The target is a four helix bundle protein from Anaerolineales.

Target sequence: MDKKAFQNRTKQLALRIIKLAEALPPGRTGDIIGRQIVRSATSVGANYRAACRAKSPADFLNKLKIVEEEADETLYWLELIVEAELLSETRLSEIISETNEIVAMTVAAIKTQKRKQK

Starting antibody Fv, with the heavy and light chains each numbered sequentially: VH: QVQLVQSGAEVKKPGASVKVSCRASGYTSTSRRLSWVRQAPGQGLEWMGWINTASGSTDYSQKLQGRVTMTTDTSTNTVYMELRTLQSDDTAVYYCARFLIYYGSGSNPTETIVWGQGTTVTVSS VL: DVVMTQSPLSLPVTLGQPASISCRSSQSLLDVDGDNFLNWFQQGPGQSPRRLIYKASKRDSGVPDRFSGSGSGTDFTLKISRVEAEDVGVYYCMQDFDVRETFGGGTKVEIK

Predicted starting complex, target first:
């Protein structure tokens, strides 16, 4: 996995999620979900950037696990937006697919790192 | 590929109900909407509503609210649309359709728009 | 609900000539990412509808390049650069911007 490319990719995810949060219907549910998804999505990129500056292989692995957790949480909020019918599913299909792929790439990176430390 | 297979044609009398099935094949479980659209002879497409096959949530057109019920049976990947209190102007071809654009893994989106073959419902006295 | 208005209702065309169909929505279909959630469908006699265009301008898989879509916001156009005999049928615009999908009234394309 190209670290520079993935840093950019996770930043772009965060920027798209920030825009998405602005499109949520006004009201309690939209406000709450919007705050939650922005927090988790921006944390994906922030933690991956920290992982790229890790001081050891063990530190890198630990930070990758945080990236996975935040990416999976972001996916969960997207699923809730669809299932609660806050935005049309068609409008979310691309960002759901991208978030899924970021989760999958992070899981693969964790597995690779675990093999290196054995 | 995703396929939607509908139940066969039906002939009904006014006041009866009809239950049309739509079975999906060729996809894995994801939260996806299934829409129902009908077309009276010589007329355009009329959106009836949708069901979310994961949650069971529905939304119906105002015209049909109270007469239509959509349900799902996840064990058979089948959605049912029941229209009650049939009248002659309910004579139409009834389609189930999936309008979701599914973006597969990688950078290249894979689009999947699928219509069922249609179910002719004739309401006559 | 988002009201979709198509024109013309009927479009007789000569084989090999261009055709143009207009669709207008009662509200903007442009989302925050710059995508317009407008689709074009073609329905031949006795057949299920087939999608031609999604996101206003993108051709669906297997759709000939003589079909093109354009427009943004509330005004959209489907063009057929050279009409062929198999292009006969009714064309519908449909929006999937809103949670309630709605269709235009249709445009019947006929060879004259």
């Amino acid at each position: 996995m190209d670290k520079k490319a993935f840093q950019n990719r996770t930043k772009q995810l965060a920027l798209r999620i920030i825009k998405l949060a602005e499109a949520l219907p006004p009201g309690r549910t939209g406000d709450i979900i919007g705050r939650q998804i922005v927090r988790s999505a921006t944390s994906v990129g922030a933690n991956y950037r920290a992982a790229c500056r890790a001081k050891s292989p063990a530190d890198f692995l630990n930070k990758l696990k945080i990236v996975e957790e935040e990416a999976d949480e972001t996916l969960y909020w997207l699923e809730l937006i669809v299932e609660a019918e806050l935005l049309s599913e068609t409008r979310l299909s691309e960002i759901i697919s991208e978030t899924n792929e970021i989760v999958a790439m992070t899981v693969a990176a964790i597995k690779t790192q675990k093999r290196k430390q054995k | 590929q995703v396929q939607l297979v509908q139940s066969g044609a039906e002939v009904k009398k006014p006041g009866a109900s009809v239950k049309v099935s739509c079975r999906a094949s060729g996809y894995t479980s994801t939260s996806r909407r299934l829409s129902w659209v009908r077309q009276a002879p010589g007329q355009g497409l009329e959106w009836m509503g949708w069901i979310n096959t994961a949650s069971g949530s529905t939304d119906y057109s105002q015209k049909l609210q109270g007469r239509v019920t959509m349900t799902t049976d996840t064990s058979t990947n089948t959605v049912y649309m029941e229209l009650r209190t049939l009248q002659s102007d309910d004579t139409a071809v009834y389609y189930c359709a999936r309008f979701l654009i599914y973006y597969g893994s990688g950078s290249n989106p894979t689009e999947t728009i699928v219509w069922g073959q249609g179910t002719t419902v004739t309401v006559s006295s | 609900d988002v009201v979709m208005t198509q024109s013309p209702l009927s479009l007789p065309v000569t084989l090999g000539q261009p055709a143009s169909i207009s669709c207008r929505s009662s509200q903007s279909l442009l989302d925050v990412d710059g995508d317009n959630f407008l689709n074009w469908f073609q329905q031949g006699p006795g057949q299920s509808p087939r999608r031609l265009i999604y996101k206003a301008s993108k051709r669906d898989s297997g759709v000939p390049d003589r079909f093109s879509g354009s427009g943004s916001g509330t005004d959209f156009t489907l063009k057929i650069s050279r009409v062929e005999a198999e292009d006969v049928g009714v064309y519908y615009c449909m929006q999937d911007f809103d949670v309630r999908e709605t269709f235009g009234g249709g445009t019947k394309v006929e060879i004259k």

All structures and outcomes are computed rather than measured, with the effect of each substitution inferred from how a predictive model rates the interface.

## Candidate 1

Light D31→N removes the charge from a CDR-L1 aspartate that only grazes target R91. The candidate underperforms the starting design by a wide margin in silico, and the substitution is dropped. The model no longer places the antibody reliably. The carboxylate may complement R91 or help shape the loop, although so faint a contact does not explain so large a loss.

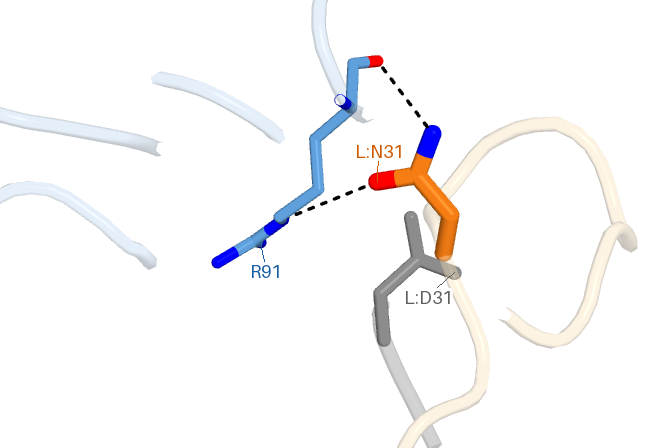
Light D31→N near target R91, with the old side chain in gray, the new one in orange and target residues in blue. Only one of the repeated predictions is pictured each time, with dashes for its possible hydrogen bonds; some don't hold up in repeat predictions, and the text doesn't count them.

## Candidate 2

Heavy N52→V/G104→R is combined with light F97→M. Heavy N52 (CDR-H2) lies at the fringe of target E83 and E85, and heavy G104 (CDR-H3) brushes target S97. Light F97 (CDR-L3) rests against target R91 and hydrogen-bonds to target S88 through its backbone.

Predicted binding is greatly reduced, so the starting sequence remains the working design. No dependable binding mode emerges. Losing the aromatic ring beside R91 or the flexibility of glycine could each contribute, but the effects cannot be separated.

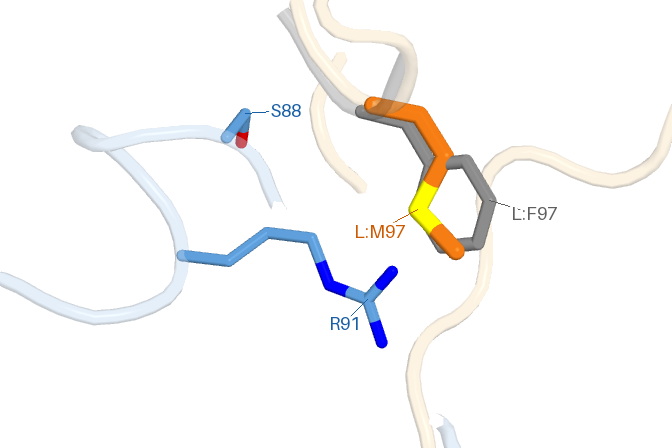
Light F97→M with target S88 and R91.

## Candidate 3

In heavy R32→K/S55→T/S105→R, all the original residues are peripheral: R32 (CDR-H1) skims target E89, S55 (CDR-H2) target E83, and S105 (CDR-H3) target E101. Predicted binding is essentially unchanged, and none is retained.

Heavy K32 stays marginal and heavy T55 finds no lasting partner. Heavy R105 lies against target E98 but also approaches the positive target R16, while heavy Y103 loses its packing with target S93. Gains and losses may cancel.

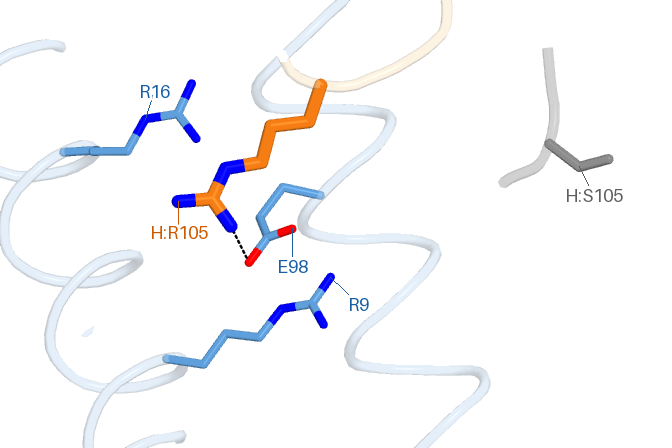
Heavy S105→R with target R9, R16 and E98, the earlier binder superposed on the new pose.

## Candidate 4

Heavy R32→S/S105→R accompanies light D33→E. The heavy residues again start from faint contacts with target E89 and E101, respectively, and light D33 (CDR-L1) only just reaches target R16 and K19. This candidate ranks better and becomes the working design.

Light E33 packs against target R16 and forms a salt bridge with it, plausibly because glutamate reaches one methylene farther. Heavy S32 and R105 remain peripheral, and heavy L100 replaces heavy I101 against target T90. The salt bridge is an attractive explanation, but no variant tests it alone.

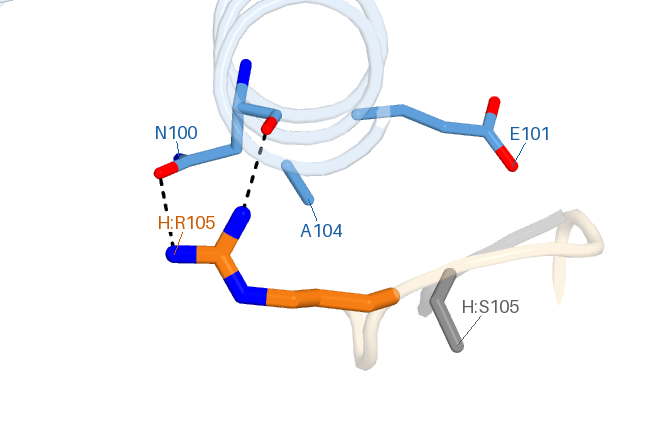
Heavy S105→R with target N100, E101 and A104.

## Candidate 5

Light D35→F replaces a CDR-L1 aspartate that sits close to another negative charge, target E94. The modelled interface improves, and the substitution is carried forward.

The phenylalanine packs against E94, probably relieving repulsion while covering the glutamate's aliphatic stem. Contacts also shift elsewhere: heavy N52 gains a hydrogen bond to target E85, and heavy F99 and I101 settle against target T90 and E89, respectively. Heavy L100 leaves those residues, and light D96 loses its backbone hydrogen bond to target S88.

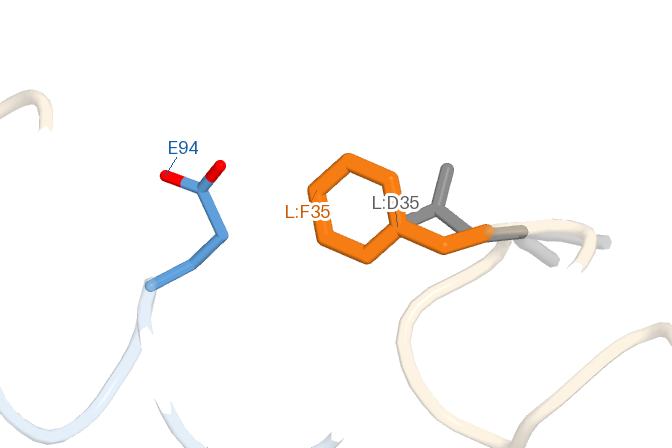
Light D35→F with target E94.

## Candidate 6

Heavy E111→N is paired with light V99→I. Heavy E111 (CDR-H3) hydrogen-bonds to target S93 but also lies near the like-charged target E94, and light V99 (CDR-L3) makes only slight contact with target E85. The pair outperforms the working design in silico and is adopted.

Heavy N111 merely grazes target T90, while the larger light I99 packs against E85. Heavy G106 gains a backbone hydrogen bond to target S97 and heavy S107 a hydrogen bond to target R9, although light K55 loses one to S93. Removing another acid near E94 may outweigh the lost bonds, but the isoleucine could matter as much.

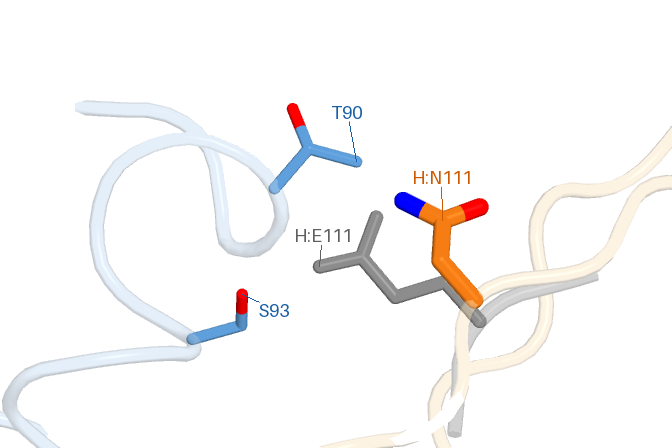
Heavy E111→N with target T90 and S93.

## Candidate 7

Heavy G106→L joins light F37→Y/F97→D. The backbone of heavy G106 hydrogen-bonds to target S97 and E101. Light F37 (CDR-L1) packs against target T90 and R91, and light F97 meets R91 through both packing and a backbone hydrogen bond.

The combination is predicted to impair binding severely and is discarded. The model cannot settle on a pose. Leucine may crowd a close backbone approach, and the light-chain changes make a nonpolar patch more polar, though no single cause is established.

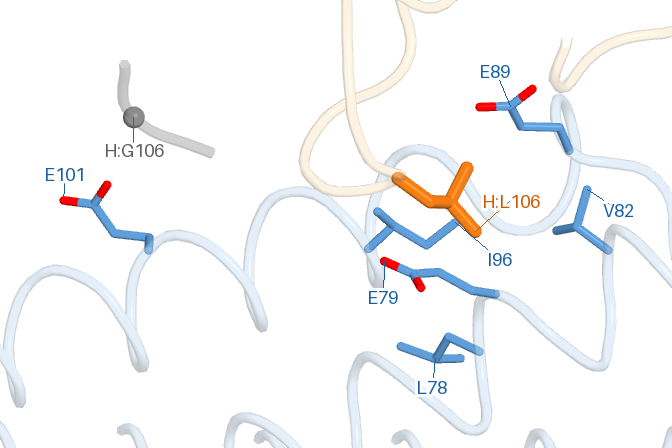
Heavy G106→L superposed on the earlier design's pose, with target L78, E79, V82, E89, I96 and E101.

## Candidate 8

Heavy S31→D/S32→G/N108→T alters CDR-H1 and CDR-H3. Heavy S31 hydrogen-bonds to target E89, heavy S32 has no persistent partner, and heavy N108 lightly touches target E94 and S97. The candidate ranks far worse and is set aside.

The antibody shifts, with heavy D31 and G32 out of steady contact and heavy T108 still marginal. Heavy F99 and I101 lose their packing on target T90, where light D96 now sits. An aspartate in place of a hydrogen-bond donor may be repelled by E89, although the other substitutions could also disturb the loops.

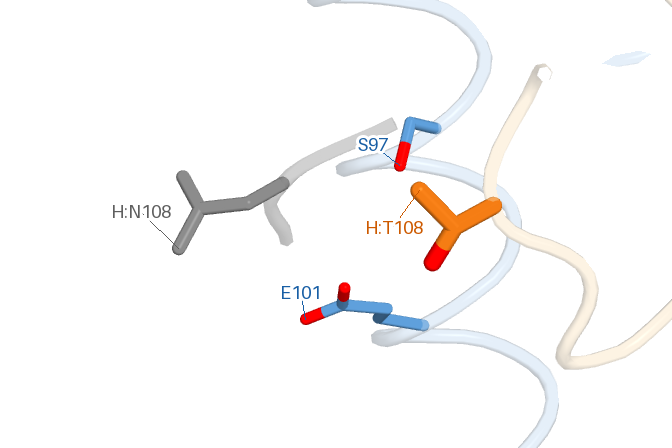
Heavy N108→T with target S97 and E101, the earlier binder superposed on the new pose.

## Candidate 9

Heavy A54→S adds a hydroxyl at a CDR-H2 position with no consistent target contact. Predicted binding stays about level, and the working design keeps alanine. The serine finds no partner either, which probably explains the indifference.

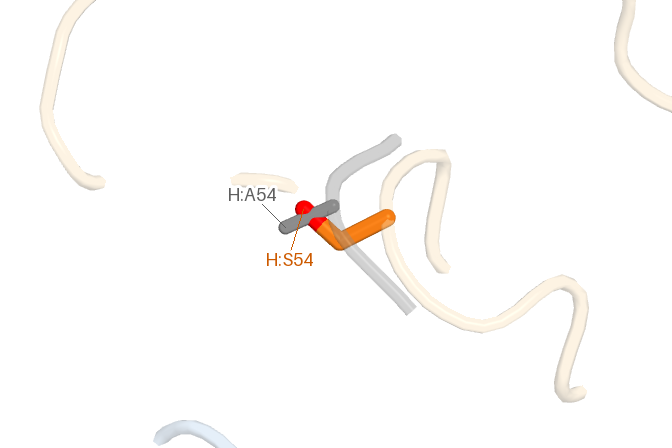
Heavy A54→S, with no target residue close enough to be drawn.

## Candidate 10

Heavy Y103→H/N108→H introduces histidines into CDR-H3. Heavy Y103 hydrogen-bonds to target E89 and lies across target S93, I96 and S97, whereas heavy N108 is peripheral to target E94 and S97. The modelled interface deteriorates sharply, and neither is kept.

Heavy H103 only brushes target N100, and heavy H108 has no stable contact. Heavy I101 and P109 also come away from S93, and heavy S107 from target R9. The smaller, more polar ring probably cannot reproduce tyrosine's reach and packing, though position 108 may share responsibility.

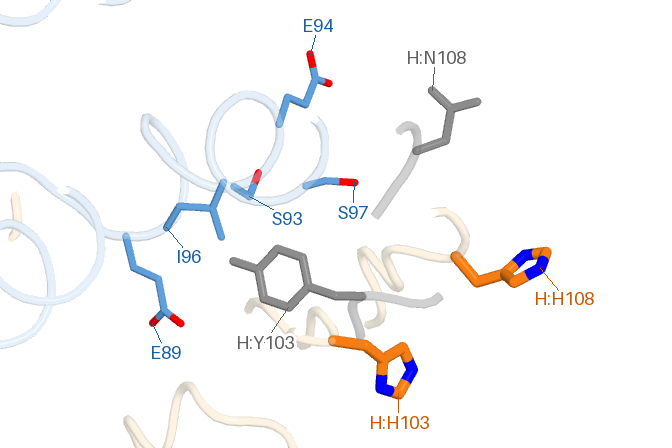
Heavy Y103→H/N108→H with target E89, S93, E94, I96 and S97.

## Candidate 11

Heavy F99→N and light V32→D replace hydrophobic side chains with polar ones. Heavy F99 (CDR-H3) rests on target T90, and light V32 (CDR-L1) on target K19 and A23. Predicted binding is reduced, leaving the working design in place.

Both replacements keep only faint contact with those partners. Heavy G106 and S107 lose hydrogen bonds to target S97 and R9, respectively, despite gains by heavy R105 and light K55. Nonpolar packing seems to suit these sites, and the aspartate forms no salt bridge with K19.

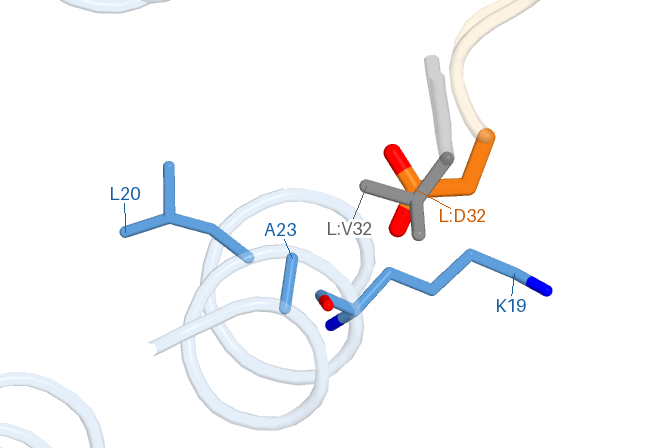
Light V32→D with target K19, L20 and A23.

## Candidate 12

Heavy S107→N is tested with light D96→G. Heavy S107 hydrogen-bonds to target R9 and E98 and, through its backbone, to target S97. Light D96 (CDR-L3) skirts target S88, T90 and R91.

This candidate underperforms badly in silico and is not retained. Its placement on the target is uncertain. Asparagine may fit poorly where the compact hydroxyl sat, and glycine may loosen CDR-L3.

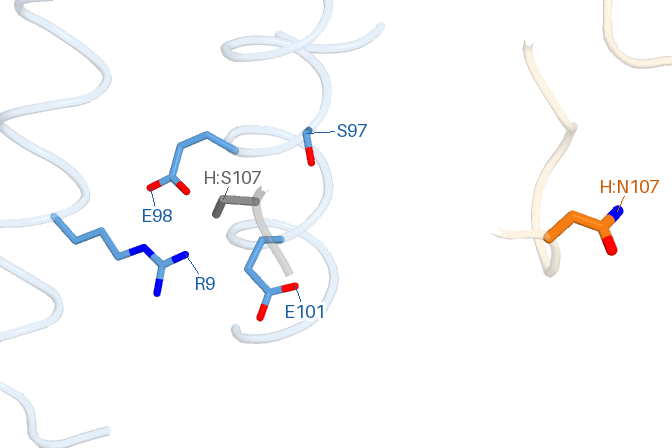
Heavy S107→N superposed on the earlier design's pose, with target R9, S97, E98 and E101.

## Candidate 13

Heavy S107→G/light I99→T removes the serine side chain that bonds to target R9 and E98, and shortens the residue packed against target E85. Predicted binding falls steeply, so both are dropped.

Heavy G107 only skims target S97 and N100, and light T99 packs against target S88 instead. Light D96 gains contacts, but heavy F99 leaves target T90, and heavy Y103 and G106 lose hydrogen bonds. Together with candidate 12, this suggests that serine's size and hydroxyl both matter, although neither candidate isolates it.

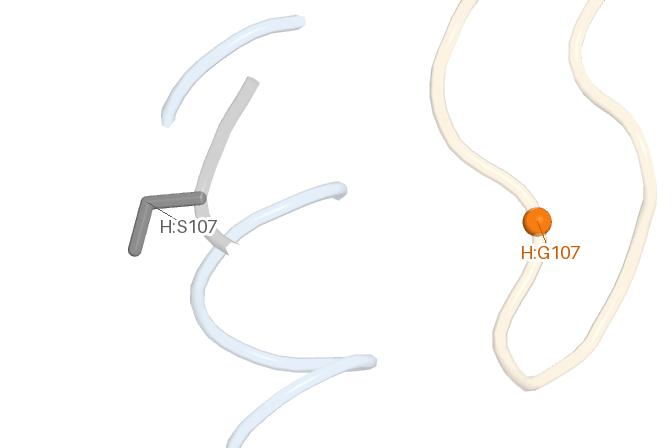
Heavy S107→G with the earlier binder superposed on the new pose and no target residue close enough to be drawn.

## Candidate 14

Heavy N52→Y/light F97→L exchanges an asparagine hydrogen-bonded to target E85 and a phenylalanine lying against target R91. The candidate ranks much worse and is not adopted.

Heavy Y52 packs against E85 and hydrogen-bonds to target E89, while light L97 scarcely reaches R91. The pose moves, creating polar contacts that include a salt bridge from heavy R33 to E89. However, heavy I101 leaves target T90 and S93, and heavy Y103 loses its bond to E89. The new contacts apparently do not compensate for these losses.

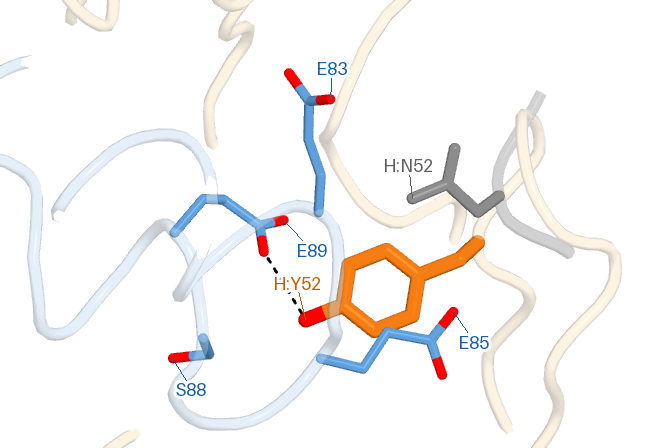
Heavy N52→Y with target E83, E85, S88 and E89.

## Final design

The best design is candidate 6, carrying heavy R32→S/S105→R/E111→N and light D33→E/D35→F/V99→I. It ranks far better than the start, and its interface is predicted with confidence.

Final sequence: VH: QVQLVQSGAEVKKPGASVKVSCRASGYTSTSSRLSWVRQAPGQGLEWMGWINTASGSTDYSQKLQGRVTMTTDTSTNTVYMELRTLQSDDTAVYYCARFLIYYGRGSNPTNTIVWGQGTTVTVSS VL: DVVMTQSPLSLPVTLGQPASISCRSSQSLLDVEGFNFLNWFQQGPGQSPRRLIYKASKRDSGVPDRFSGSGSGTDFTLKISRVEAEDVGVYYCMQDFDIRETFGGGTKVEIK

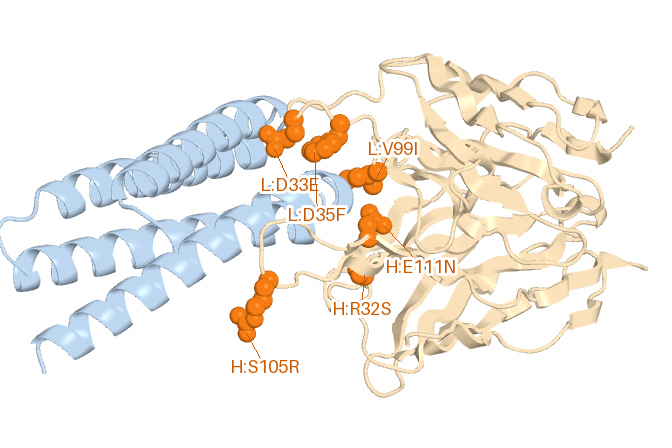
The final complex, with the target in pale blue, the binder in pale orange and side chains that differ from the start as orange spheres.

The predictions favor hydrophobic and aromatic cover along the target helix from E89 to S97. Heavy F99, I101, Y103 and P109 and light F35, F37 and F97 provide it, with Y103 also hydrogen-bonding to target E89. Target E94 is best met by nonpolar packing and the positive charges of light K55 and K58. Replacing the nearby acid at light 35 is the only improvement traced to a single substitution.

Around this core, the model favors small residues at heavy G106 and S107 for hydrogen bonds to target R9, S97, E98 and E101, and donors at heavy S31 and N52 for target E89 and E85. Heavy W50 and light I99 pack against E85, light V32 covers target K19 and A23, and light E33 has the reach to pair with target R16.

The predictions argue against acids beside target E94 or E89, against neutralizing light D31, and against smaller or more polar replacements for the packing residues. Apart from the results at light 31 and 35, these preferences rest on combined substitutions and modelled contacts, so they remain tentative for any one position.